# Reading a minibinder's interface with ribosomal protein bL9

The target is bacterial large ribosomal subunit protein bL9: MKVILRQNIETLGNMGDIVSVKDGYARNYLLPRGMAYVASKGNMQVLEEERTRLQVKMNRELNNAEQIAAELEKHENAITISMQVGEEDKLFGSVTKEMIADQLAEKGFTIDRRKIEIDEPIKVLGIYTVKVKLHTSVIAKVKVWVVRQDA

The starting design is an 82-residue, two-helix minibinder: GRLTPAERARERQRLMDQMMAEMEEAFAQFVANVRRAFDESDRGGTAAELLRRIARHFRELIRVLDAIVRKYQRKFAVVAAQ

This is the structural model for those sequences.
Amino acid sequence: MKVILRQNIETLGNMGDIVSVKDGYARNYLLPRGMAYVASKGNMQVLEEERTRLQVKMNRELNNAEQIAAELEKHENAITISMQVGEEDKLFGSVTKEMIADQLAEKGFTIDRRKIEIDEPIKVLGIYTVKVKLHTSVIAKVKVWVVRQDA
Amino acid sequence: GRLTPAERARERQRLMDQMMAEMEEAFAQFVANVRRAFDESDRGGTAAELLRRIARHFRELIRVLDAIVRKYQRKFAVVAAQ
């Protein structure tokens, strides 16, 4: 019969493993001692189907994140932030994650500001690259144009 | 009275069959809960949120299975004393 191990058993496997054992071994030793639980073939078959659904969902999330990253990295999707400046184009403040998230939202990209990473404080006018974490394995490099605000 | 060795063996076998049936029912309920979590996740949610919900259902399954084992360990002890 198939059983799920409740603990590590050196001759059988690790906790959580599904193993085939002789019926007498399960019925007289493993099950009464709570060392394993019964796992029917029908239920295991359904769980394998659900594991496949999880893999499809994870792949879909990865592919969607990759598509959004490709869109964000296009030149037409570079964002512009206008800032007041002093001498030598030095900013009277700093570019915040919230400002970047707001400009991305204006272009149709809803990004959680906590997923935006600015490696070094932006203190001067110019063109910068910031990182947007869209997925554990997907980081978009977004161009940010920091320009002078008139008035 | 007292059970013969053959009667005791048959009673233990019957209790084992009942315990295995209860375990199988608990697994079927867990599988149903997992399937429902997937259906709800298809309407909105991340794989990470889905995994957390499945983990909660698995912990509940373990609690139910442990309770089944304790219940039947007591029943086996009664049969052994007869």

The site on the target includes helical R27, L31 and P32, strand residues I4, Y37 and V38, loop residues R6 and G34, and a helical stretch from N43 to E61. All structures and binding effects here are computed, not measured. Substitutions are always in the binder, and each variant is compared with the parent sequence, the best design so far.

## Variant 1

Problem: What does D42E do to binding?

Solution: Predicted binding is about the same, so the parent sequence stays. Either acid at this first-helix position forms a salt bridge with target R53, suggesting that the extra length matters little.

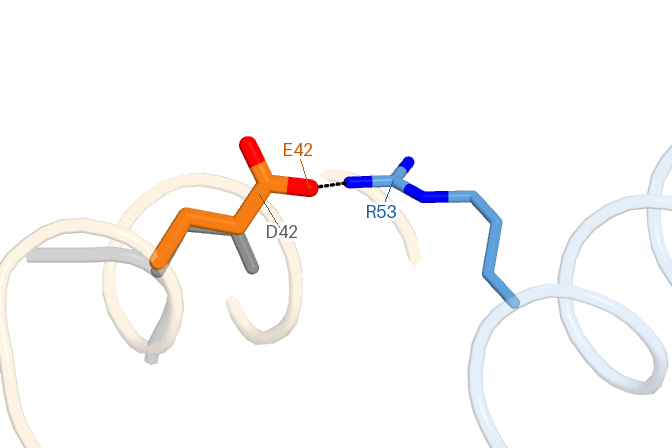
D42E beside target R53, with the old side chain gray, the new one orange and the target blue. Only one of the repeated predictions is pictured each time, with dashes for its possible hydrogen bonds; the text counts only contacts that most of the models share.

## Variant 2

Problem: How does F27V+V34R fare?

Solution: The modelled interaction gets weaker, and the pair is dropped. In the first helix, the smaller V27 still meets target N43 but no longer reaches I4. Binder R34 gains a salt bridge with target E50, while binder F30 loses target L47. The new charge pair may not repay the lost hydrophobic packing.

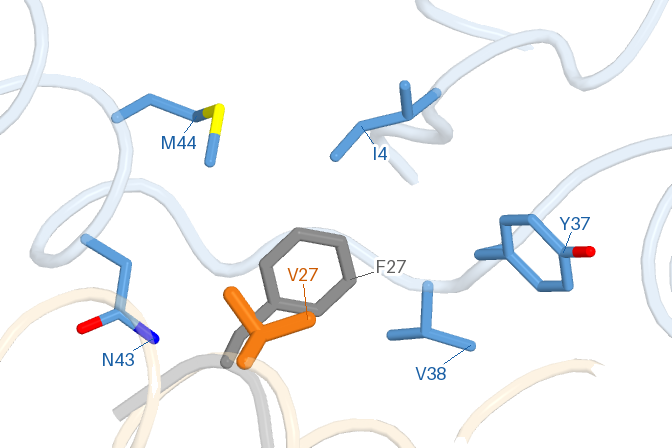
F27V with target I4, Y37, V38, N43 and M44.

## Variant 3

Problem: What follows from G1S+V69G?

Solution: The pair is predicted to impair binding and is discarded. Binder position 1 makes no lasting contact either way. Second-helix V69 rests against target G34 and Y37, whereas glycine only grazes Y37. Glycine also tends to destabilize helices, making V69G the likelier cause.

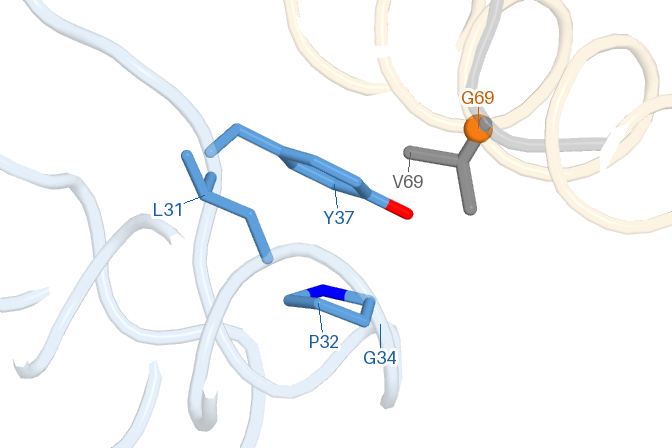
V69G with target L31, P32, G34 and Y37.

## Variant 4

Problem: What is the effect of M16E?

Solution: It is predicted to impair binding and is not kept. This first-helix methionine lies against target R27, L31 and P32. Glutamate retains only R27, without forming a salt bridge, and its charge probably suits the nonpolar neighbours poorly.

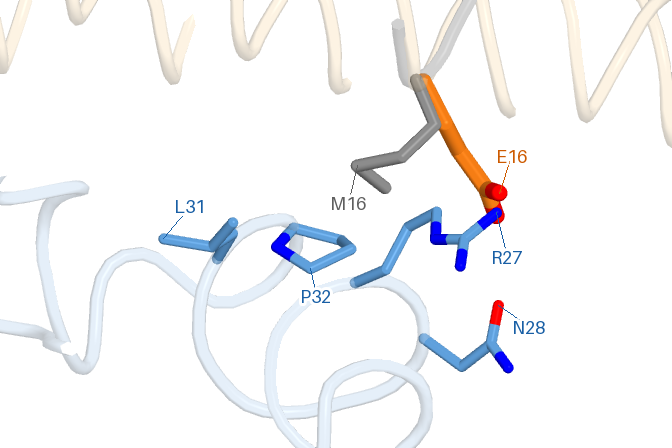
M16E with target R27, N28, L31 and P32.

## Variant 5

Problem: How does D66F compare with the parent sequence?

Solution: The modelled interaction gets much weaker, so aspartate stays. From the second helix, D66 forms a salt bridge with target R6 and a hydrogen bond with target Y37. Phenylalanine can make neither and only brushes Y37.

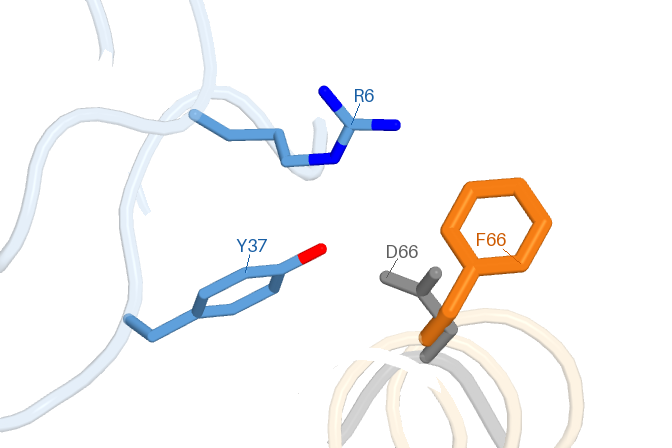
D66F with target R6 and Y37.

## Variant 6

Problem: What happens with M23V?

Solution: It is predicted to impair binding greatly and is dropped. First-helix M23 reaches target Y37 and V38, but valine reaches only V38, and binder V69 loses target G34. A short, branched side chain seems unable to fill this space.

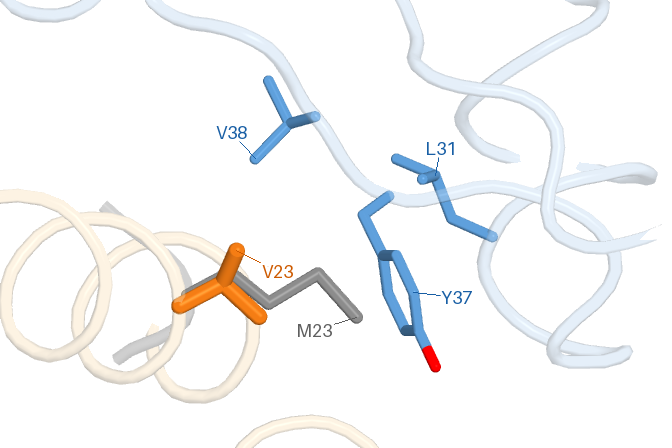
M23V with target L31, Y37 and V38.

## Variant 7

Problem: What does M19W+E24Q+L50Y+I62L do?

Solution: The modelled interaction weakens, and none is retained. Binder W19 adds target P32, binder Q24 meets target V38, and binder Y50 lies on target L54 instead of K57. Binder L62 remains marginal. Elsewhere, binder S41 loses its hydrogen bond to target K57. No single substitution can be blamed.

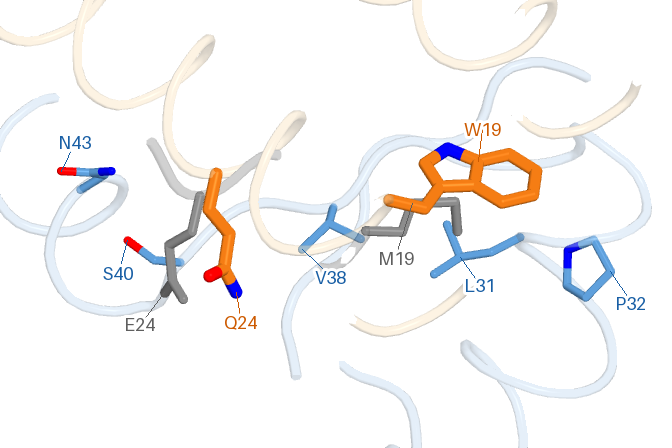
M19W and E24Q with target L31, P32, V38, S40 and N43.

## Variant 8

Problem: How does Q18E+M23I+D39R+V69G turn out?

Solution: The set is predicted to impair binding severely and is discarded. No reliable bound structure emerges, so only the old contacts offer clues. D39R puts a positive charge where aspartate pairs with target R53, while M23I and V69G alter binder residues resting on target Y37.

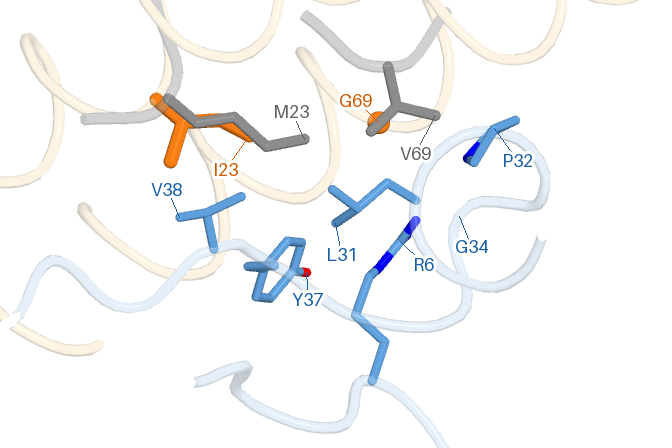
V69G and M23I with target R6, L31, P32, G34, Y37 and V38.

## Variant 9

Problem: What comes of L65M+D66W?

Solution: The modelled interaction gets weaker, so the parent sequence stands. Binder M65 preserves leucine's contact with target Y37. Binder W66 lies against target R6 but gives up aspartate's salt bridge and hydrogen bond. As with D66F, a ring appears to replace the acid poorly.

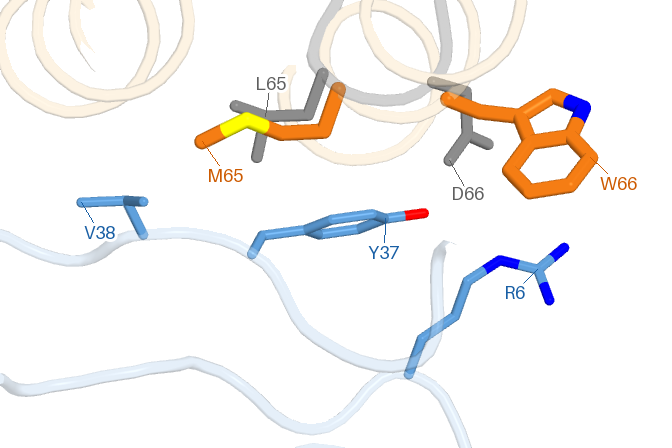
D66W and L65M with target R6, Y37 and V38.

## Variant 10

Problem: What is the effect of L61F?

Solution: It is predicted to improve binding, and the variant becomes the parent sequence. This second-helix leucine has no lasting target contact, whereas phenylalanine settles against target Y37, plausibly through favorable aromatic packing. Binder L65 also gains target R6. Binder D66 loses its hydrogen bond to Y37, suggesting that its salt bridge matters more.

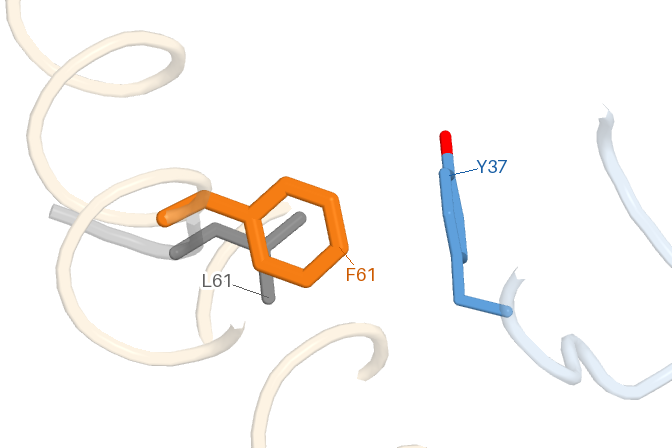
L61F with target Y37.

## Variant 11

Problem: How does M16L+D42E+A47S+I62Q fare?

Solution: The modelled interaction gets stronger, and all four are carried forward. In the second helix, S47 adds a side-chain hydrogen bond to target E61, and Q62 hydrogen-bonds to target R6, which isoleucine scarcely reaches. Binder L16 keeps target R27 but loses L31 and P32, while binder E42 still pairs with target R53. The new polar bonds may explain the gain, though neither is tested alone.

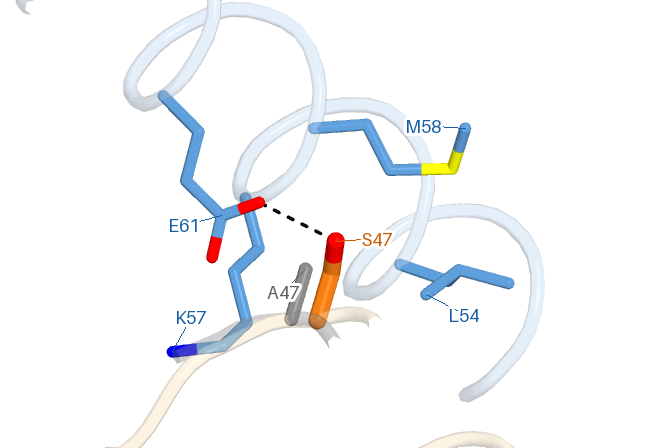
A47S with target L54, K57, M58 and E61.

## Variant 12

Problem: What follows from F38V+F76I?

Solution: The pair is predicted to improve binding and joins the parent sequence. First-helix V38 keeps target E50 and R53 but loses L54, and binder position 76 gives up a faint contact with target P32. Elsewhere, binder R12 and Q13 gain hydrogen bonds to target N28 and R27, respectively. The local contacts do not explain the gain.

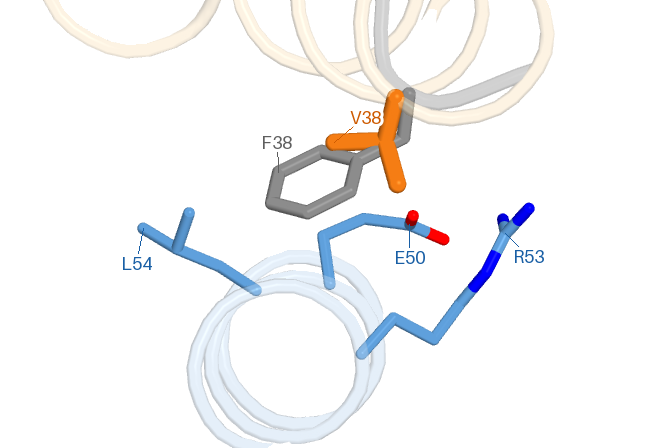
F38V with target E50, R53 and L54.

## Variant 13

Problem: What does L16M+V38F+S47A+F61L do?

Solution: These reversions are predicted to impair binding and are dropped. Binder M16 and F38 regain target L31 and L54, respectively, and binder L61 touches target Y37 here. However, binder A47 lacks serine's hydroxyl for target E61, and binder E24 loses hydrogen bonds to target S40 and N43. Added packing does not guarantee a better prediction.

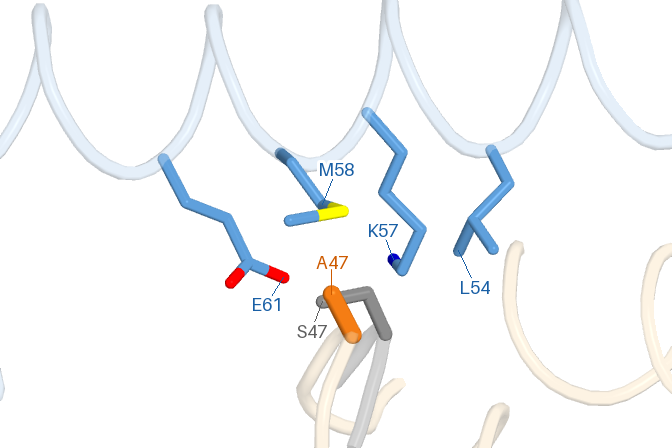
S47A with target L54, K57, M58 and E61.

## Variant 14

Problem: What happens with Q62M+L65N+D66P+V69F?

Solution: The modelled interaction becomes far weaker, and the set is discarded. Binder M62 and P66 merely lie against target R6, replacing hydrogen bonds and a salt bridge. Binder N65 loses R6, while binder F69 adds target R33. Proline may also distort the second helix, but the effects cannot be separated.

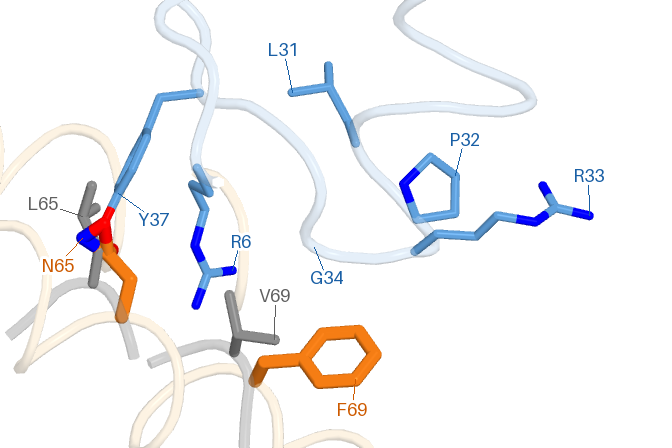
V69F and L65N with target R6, L31, P32, R33, G34 and Y37.

## Variant 15

Problem: How does V31H compare with the parent sequence?

Solution: It is predicted to impair binding sharply, so valine stays. First-helix V31 nestles against target N43, V46 and L47. Histidine loses N43, and binder E24 loses its hydrogen bonds to target S40 and N43. The ring may be too bulky and polar here.

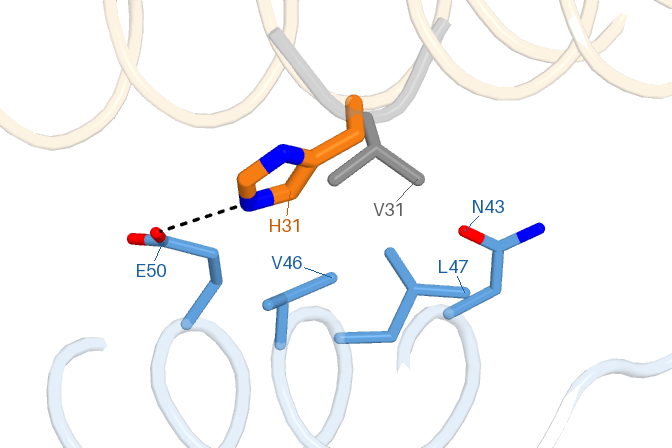
V31H with target N43, V46, L47 and E50.

## Variant 16

Problem: What comes of V31F?

Solution: The modelled interaction gets weaker, and the substitution is not kept. Phenylalanine retains valine's partners, but binder F27 and F30 lose target L47, and binder M23 loses target Y37. Even a nonpolar ring seems to push its neighbours away.

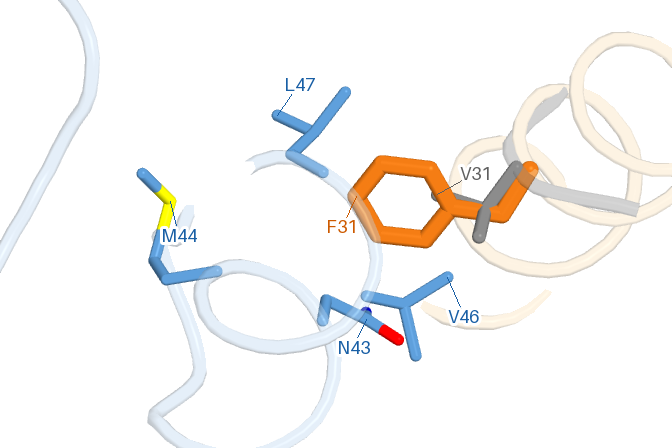
V31F with target N43, M44, V46 and L47.

## What this target wants

The best design is variant 12: GRLTPAERARERQRLLDQMMAEMEEAFAQFVANVRRAVDESERGGTSAELLRRIARHFREFQRVLDAIVRKYQRKIAVVAAQ

It carries M16L+F38V+D42E+A47S+L61F+I62Q+F76I and is predicted to bind far better than the start, with a confidently modelled interface.

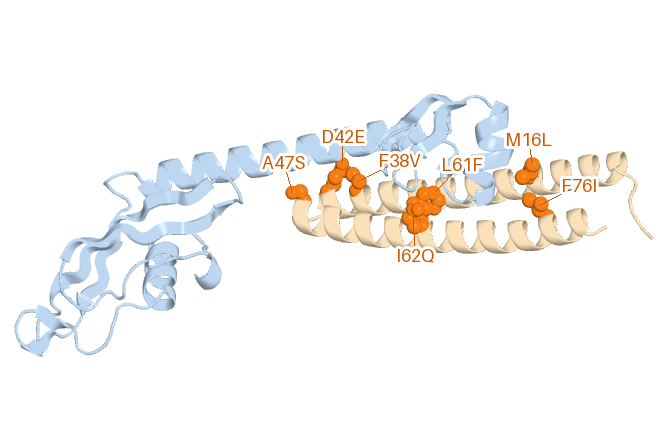
The final complex, with the target pale blue, the binder pale orange and side chains that differ from the start as orange spheres.

The predictions favor a fitted hydrophobic centre: a long M23 and an aromatic F61 in the binder against target Y37, and a compact V31 against target V46 and L47. Binder F27 on target I4 and V69 on target G34 also seem useful, although they change only in combinations.

Around that centre, the predictions favor complementary polar groups. Target R6 suits an acid at binder 66, and target R53 accepts either acid at binder 42. Binder S47 and Q62 supply hydrogen bonds to target E61 and R6, respectively, though their individual worth is uncertain.

In the binder, the predictions argue against glutamate at 16, valine at 23, rings at 31 and loss of the acid at 66.